Side-chain replacements in a nanobody against a Bacteroidota DUF4440 domain-containing protein

Target sequence, possibly one domain of the protein: MSSIILNEQKILDIENQLREAMQKSDVGILDQLLHDDLLFVLSDGEVITKEMDLETHRSGNLVLEEITSSIDSVKQIGENVVVTLSSKIKGKMLEQNFEGNFRYLRVWKMFDGQLKVIAGSCVAI

Starting nanobody: QVQLQESGGGLVQPGGSLRLSCAASGTRVTLHLMGWYRQAPGKERELVASINYLDITVYAESVEGRFTISRDNVKNTLYLQMNSLKPEDTAMYYCRDVDTGSWGQGTQVTVSS

A model of the two together, with the target as the first chain:
Amino acid sequence: MSSIILNEQKILDIENQLREAMQKSDVGILDQLLHDDLLFVLSDGEVITKEMDLETHRSGNLVLEEITSSIDSVKQIGENVVVTLSSKIKGKMLEQNFEGNFRYLRVWKMFDGQLKVIAGSCVAI
Amino acid sequence: QVQLQESGGGLVQPGGSLRLSCAASGTRVTLHLMGWYRQAPGKERELVASINYLDITVYAESVEGRFTISRDNVKNTLYLQMNSLKPEDTAMYYCRDVDTGSWGQGTQVTVSS
């Protein structure tokens, strides 16, 4: 099929896969779900890459133990799907507990039958 | 090469405040996991506070509510604001880029009457 029909349930499923991979620090699954040329913009204007994000998980220095997410909006725009969501995260950084609230924007695009994140942002709220 | 230079230490009375600075080069304090550590005489070096690129911060229990870690992207500088200082906060304080394993030279903080 040369075009892909995306529905809300498929987006909910892929977002859940990403969330679970983040909770398990499953770099293999994260590598599959994140496009190699991915860019994130942080609230201070810095831009990070896929490899920087993967290394955070590989290092074990940040562990996201509980992620509770609520999708705020889903918009399909051509071959892309733009998602915004809010998450409450509890975890450890350098073995010290933290908890925080975050707003995400992610852009998903289909590549050869697989959805991948191509752009996004994450800000603390 | 990552270089980290701490400053702002000194002698202060109990209850006082100090602000430590860590000027960085060869790294970006906003993009790396950065931390402040301290070592008191006869003790092991311990984490005091850290911050990562998502602005997630953590603090040692002994300093939570009194110390604040922050950074300035323009100056590429990490800060530790230390309020309500106690004699047990006396230590050499070190800046660290955890992602590269680099350490600064340290700055002494002494809290004494």

The site combined a hydrophobic surface on the target (including Leu42, Ile48, Leu62, Met93, Leu94, Phe98 and Phe102) with the acidic residues Asp44, Glu46 and Asp53. The nanobody's CDR1 lay by Glu46, while CDR2 stretched from Ile48 across to Phe98. Numbering runs sequentially along each chain and follows no antibody scheme. All structures and outcomes here were computed, with binding judged from modelled complexes and nothing measured.

Trial 1. Ser50→Tyr made the nanobody far less likely to bind, by the model. This CDR2 serine had only grazed the target's Met93 and Leu94, and the variant yielded no reliable pose. There was probably too little room for an aromatic ring, so the starting design remained the incumbent.

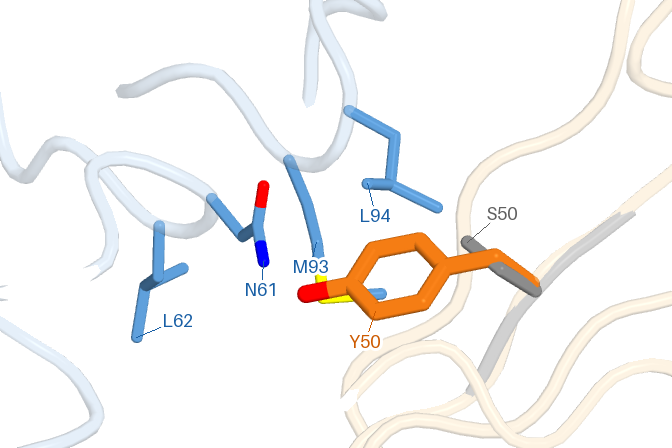
Ser50→Tyr overlaid on the earlier pose near target Asn61, Leu62, Met93 and Leu94, with the old side chain gray, the new one orange and target residues blue. Only one of the repeated predictions is pictured each time, with dashes for its possible hydrogen bonds; only those that persist from model to model count as bonds in the text.

Trial 2. Thr57→Ile was predicted to strengthen binding, and it was carried forward. Both side chains at this CDR2 position just brushed the target's Met93 and Phe98. Isoleucine keeps threonine's branching while dropping its hydroxyl, which may suit such greasy neighbours, but the contacts did not account for the gain.

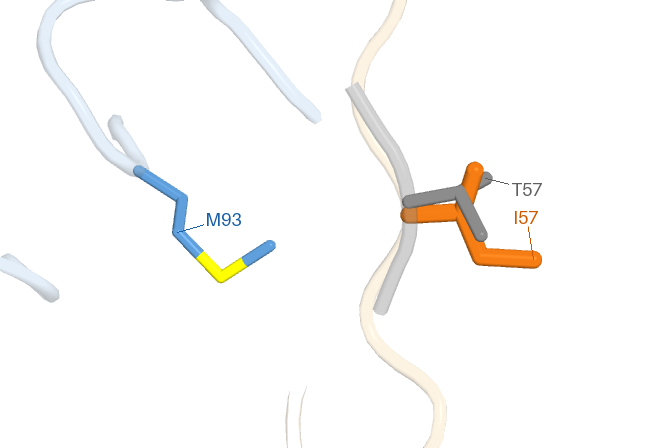
Thr57→Ile beside target Met93.

Trial 3. Thr30→Ser/Leu54→Asp scored about level with the incumbent and was not kept. In CDR1, serine preserved the hydrogen bond to target Glu46 but stopped packing against Asp44. In CDR2, aspartate retained leucine's faint contacts with target Leu42 and Phe102 and lost those with Leu62 and Cys122. The binder's Asn73 gained a hydrogen bond to Asp44 while its Ile56 left Phe102, so gains and losses may have cancelled.

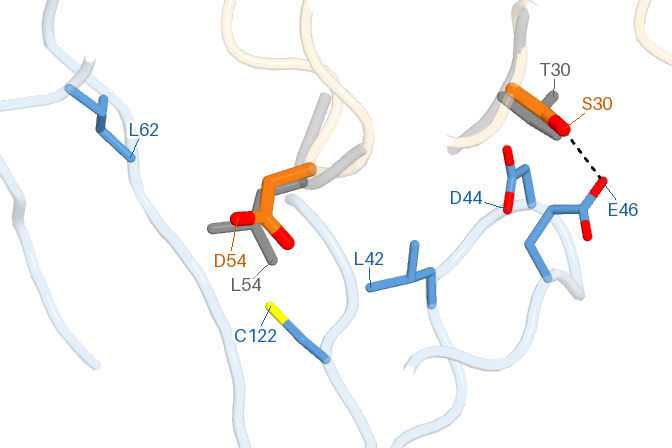
Thr30→Ser/Leu54→Asp with target Leu42, Asp44, Glu46, Leu62 and Cys122.

Trial 4. Leu33→Phe/Tyr59→Leu had a strongly negative predicted effect, and the complex could not be modelled with confidence. Leu33 of CDR1 had nestled against the target's Asn61, Met93 and Leu94, whereas Tyr59 of CDR2 had hardly reached Gln96. Crowding by phenylalanine seemed the likelier cause, though neither replacement was tested alone.

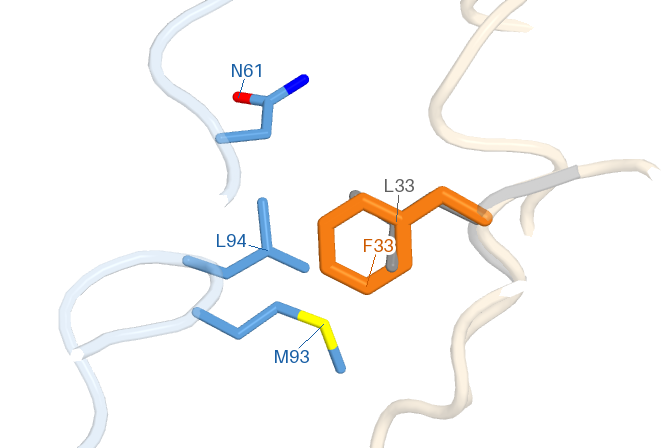
Leu33→Phe overlaid on the earlier pose, with target Asn61, Met93 and Leu94.

Trial 5. With Leu54→Thr, the nanobody was predicted to bind more weakly. The shorter side chain still skimmed target Leu42 and Phe102 but no longer reached Leu62 or Cys122. Aspartate had lost the same contacts in trial 3 with no net penalty, albeit alongside another replacement, so the contacts did not fully explain this result.

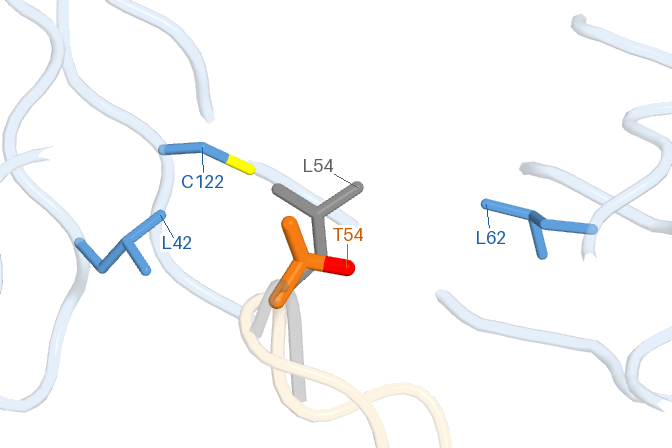
Leu54→Thr near target Leu42, Leu62 and Cys122.

Trial 6. Leu31→Asn/Ile51→Met was far inferior by the score. Asparagine in CDR1 rested against target Glu46 and Met52 as leucine had, and methionine in CDR2 stayed as marginal to Met93 as isoleucine had been. With the partners unchanged, the cost might have come from greater polarity at position 31 or from disturbed loop support at position 51.

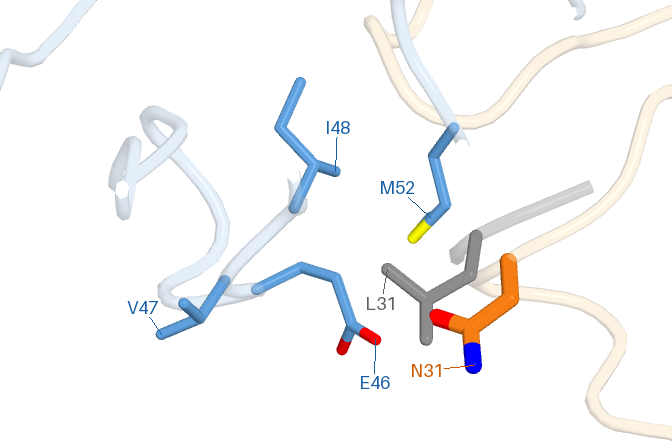
Leu31→Asn with target Glu46, Val47, Ile48 and Met52.

Trial 7. Leu31→Phe was predicted to weaken binding greatly. The ring still packed against target Glu46 and Met52, but the binder's Arg28 lost its salt bridge to Glu46, and Thr30 lost both its hydrogen bond to Glu46 and its packing on Asp44. The extra bulk apparently displaced CDR1, suggesting that hydrophobicity alone was not enough here.

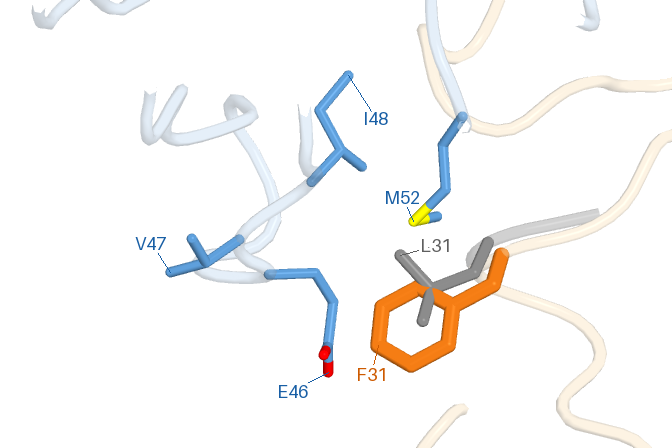
Leu31→Phe with target Glu46, Val47, Ile48 and Met52.

Trial 8. Tyr59→His left predicted binding essentially unchanged, and tyrosine stayed. Either ring made only glancing contact with target Gln96, as expected for a position at the edge of the interface.

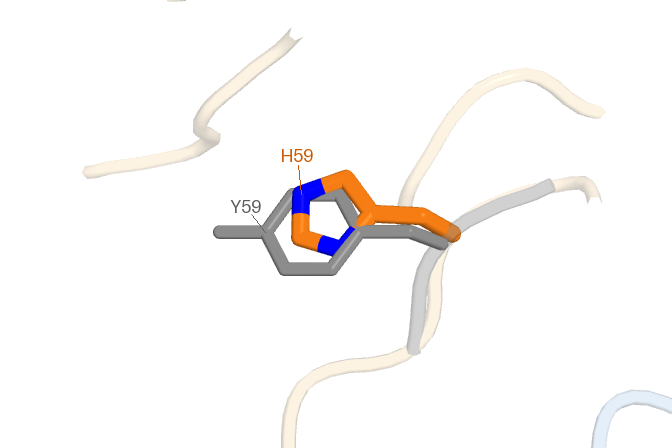
Tyr59→His, with no target residue near enough to draw.

Trial 9. The Leu54→Tyr variant was predicted to bind more tightly and became the incumbent. Where leucine had made only light contacts, tyrosine packed against target Leu42 and Ile48 and hydrogen-bonded to Asp53. The binder's neighbouring Tyr53 gave up packing on target Thr56 and gained a hydrogen bond to the backbone of Met52. A ring tipped with a hydroxyl plausibly suited this hydrophobic patch with an acid at its rim.

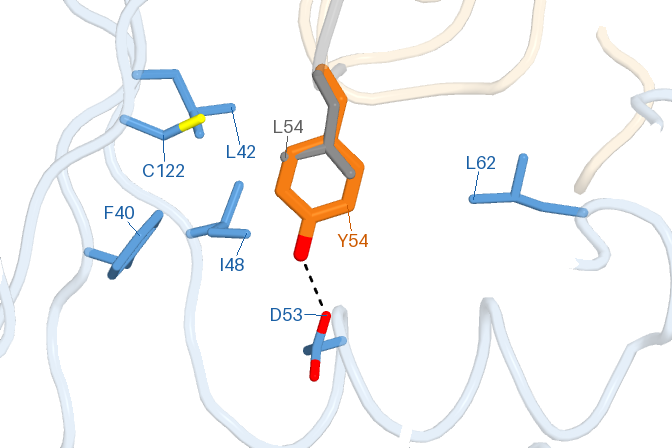
Leu54→Tyr among target Phe40, Leu42, Ile48, Asp53, Leu62 and Cys122.

Trial 10. Ser50→Asn had a large negative effect in the prediction. Like serine, asparagine scarcely met target Met93 and Leu94, but the binder's framework residue Leu47 shifted its packing from Leu94 to Gln96. Even a modest increase in size at position 50 seemed to unsettle this side of the interface.

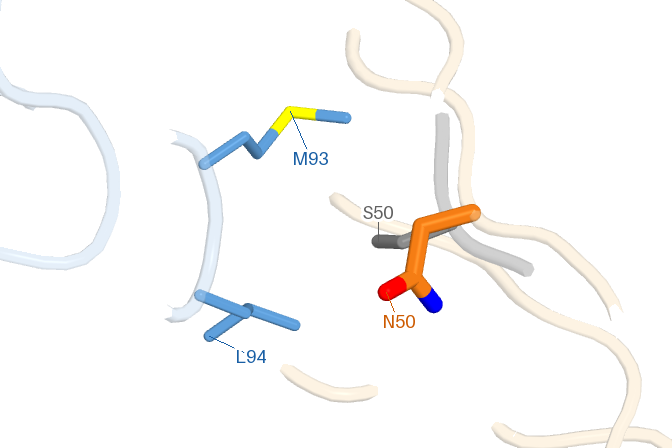
Ser50→Asn beside target Met93 and Leu94.

Trial 11. Leu31→Asn, on its own, made binding much less likely by the model. In this incumbent leucine packed against target Glu46, whereas asparagine lay against Met52 instead. This replacement could therefore have sufficed for the loss in trial 6. Together with the phenylalanine result, it suggested a need for a nonpolar side chain of about leucine's size.

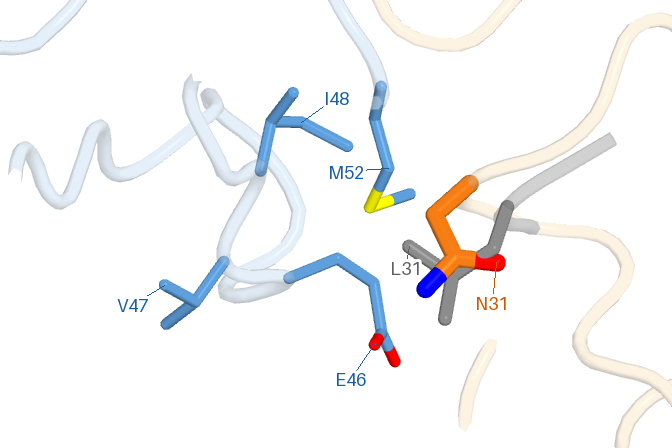
Leu31→Asn near target Glu46, Val47, Ile48 and Met52.

Trial 12. Ser50→Thr/Tyr59→Phe was predicted to bind far more weakly. Threonine pressed against target Met93 and Leu94 more closely than serine had, while phenylalanine lost tyrosine's slight contact with Gln96. The earlier results at both positions pointed toward threonine's extra methyl group, although the pairing prevented a firm assignment. Closer contact may simply have meant crowding.

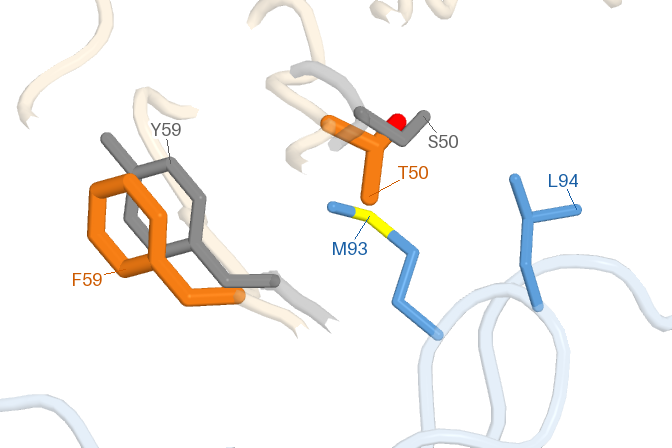
Ser50→Thr/Tyr59→Phe with target Met93 and Leu94.

Trial 13. Ile51→Lys/Tyr54→Arg came out much inferior by the score. Arginine formed a salt bridge with target Asp53 but surrendered tyrosine's packing on Leu42 and Ile48. The binder's Tyr53 returned to target Asp53 and Thr56, losing its bond to the Met52 backbone. Lysine, like isoleucine, was only just in reach of Met93, and its charge may have been awkward at a position that usually faces into the nanobody. Either replacement could have been responsible.

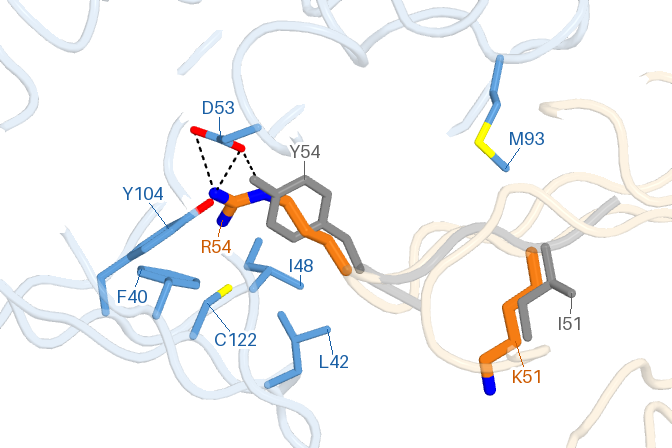
Ile51→Lys/Tyr54→Arg with target Phe40, Leu42, Ile48, Asp53, Met93, Tyr104 and Cys122.

Trial 14. For Tyr53→Met/Val58→Thr the predicted effect was positive, and both CDR2 replacements entered the incumbent. Methionine kept the packing on target Leu42 and Ile48 but lost tyrosine's hydrogen bonds to Thr56 and the Met52 backbone. Threonine preserved valine's packing on target Met93 and Gln96 and added a hydrogen bond to Gln96. The binder's Leu47 also gained packing and a backbone hydrogen bond with Gln96, and its Tyr54 now reached target Thr56. Flexible methionine may have made room for Tyr54 while threonine secured the other edge, but their contributions were not separated.

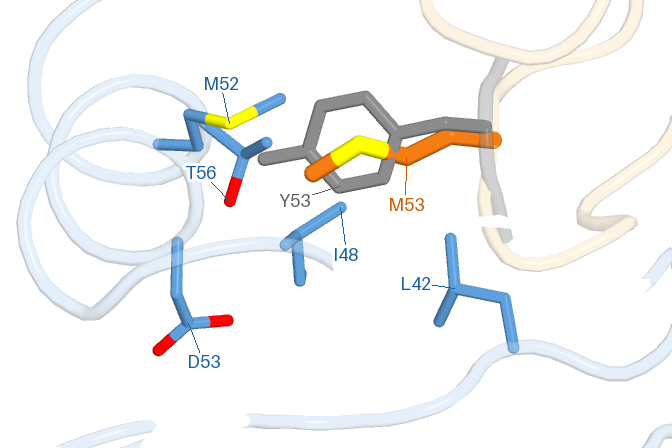
Tyr53→Met with target Leu42, Ile48, Met52, Asp53 and Thr56.

Trial 15. Thr30→Tyr/Tyr54→Gly was predicted to weaken binding sharply. Tyrosine at position 30 still lay against target Glu46, but lost the hydrogen bond to it and the packing on Asp44. Glycine removed the packing on target Leu42, Ile48 and Thr56 along with the bond to Asp53. The binder's Met53 picked up target Met52, which presumably could not offset losses in both loops.

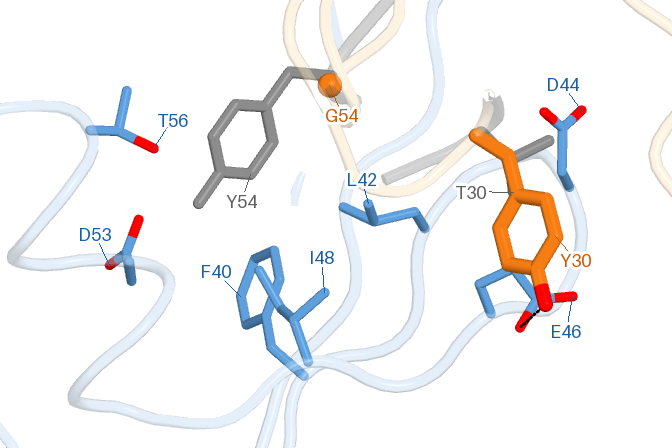
Thr30→Tyr/Tyr54→Gly with target Phe40, Leu42, Asp44, Glu46, Ile48, Asp53 and Thr56.

Trial 16. Tyr54→Leu, a return to the original residue, was predicted to bind more weakly. Leucine merely brushed target Leu42 and Phe102, leaving Ile48, Thr56 and Asp53 without tyrosine's contacts. This reversal confirmed that the model still preferred tyrosine with methionine next door.

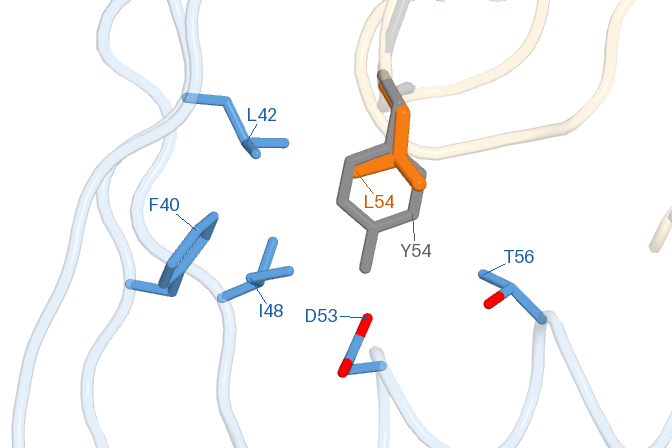
Tyr54→Leu near target Phe40, Leu42, Ile48, Asp53 and Thr56.

Trial 17. Thr30→Val made no appreciable difference to the score and was not adopted. Valine kept the packing on target Glu46 but lost the hydrogen bond and the contact with Asp44. The binder's Asn73 bonded to Glu46 instead, perhaps compensating for the missing hydroxyl.

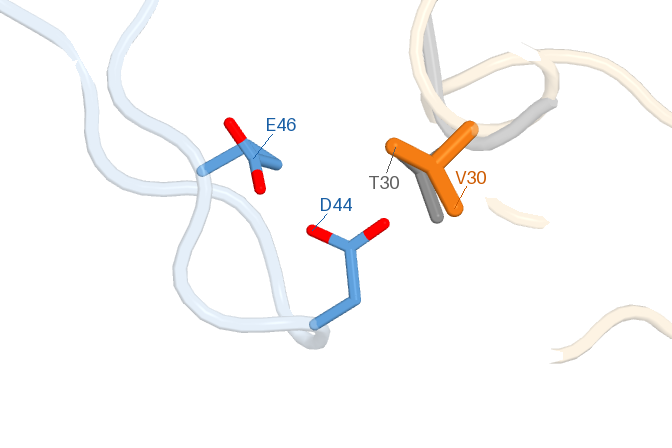
Thr30→Val beside target Asp44 and Glu46.

Trial 18. Tyr59→Arg was about as likely to bind as the incumbent, by the model, so tyrosine was retained. Arginine made the same fleeting contact with target Gln96, and its charge found no partner on the target.

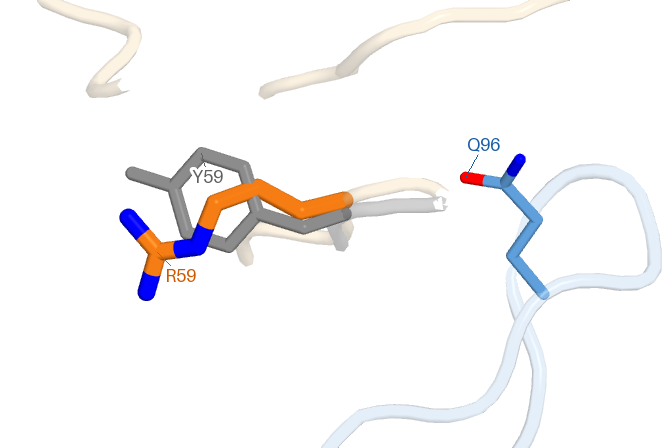
Tyr59→Arg near target Gln96.

Trial 19. The predicted effect of Asp55→Ser was neutral, and the incumbent stood. This CDR2 aspartate had hydrogen-bonded to target Ser43, whereas serine only skirted Ser43, Asp44 and Ala124. The bond may have been worth little, or removing a negative charge near Asp44 may have repaid its loss.

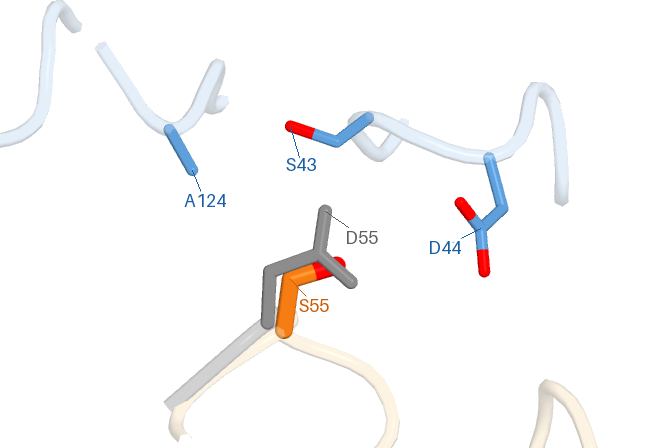
Asp55→Ser with target Ser43, Asp44 and Ala124.

The best design was the one from trial 14, carrying Tyr53→Met/Leu54→Tyr/Thr57→Ile/Val58→Thr. It had a confidently modelled interface and was predicted to bind far more tightly than the starting nanobody.

Final sequence: QVQLQESGGGLVQPGGSLRLSCAASGTRVTLHLMGWYRQAPGKERELVASINMYDIITYAESVEGRFTISRDNVKNTLYLQMNSLKPEDTAMYYCRDVDTGSWGQGTQVTVSS

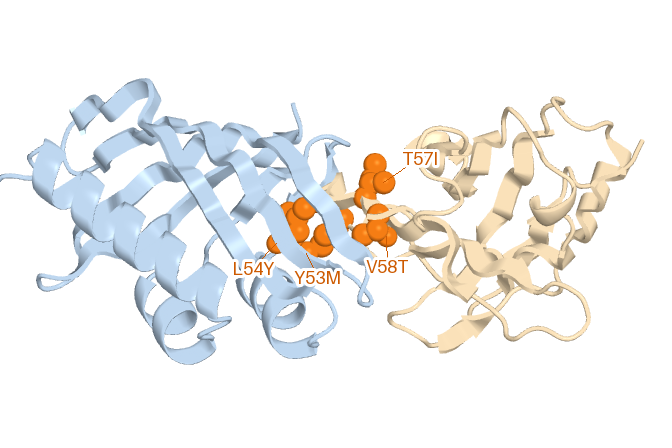
The whole final complex, with the target pale blue, the binder pale orange and the side chains that differ from the start as orange spheres.

The predictions favored a binder that covers this target's hydrophobic surface and puts polar groups at its margins. In CDR2, that meant Met53 and Tyr54 over target Leu42 and Ile48, with the tyrosine hydroxyl reaching Asp53, and Ile56 against target Leu62, Met93, Phe98 and Phe102. Isoleucine was preferred to threonine at position 57, and Thr58, favored jointly with Met53, bonded to target Gln96. The binder's Leu33, Leu47 and Val98 surrounded target Leu94, while its Arg28 and framework Arg71 paired with target Glu46 and Asp44, respectively.

The model also favored keeping binder position 50 as small as serine and position 31 as leucine, avoiding both a polar amide and an aromatic ring there. Other things to avoid were shrinking Tyr54 and, on weaker evidence from paired replacements, enlarging Leu33 or replacing Ile51. Position 30 accepted other small side chains, position 55 accepted serine, and position 59 accepted histidine or arginine, all without predicted gain.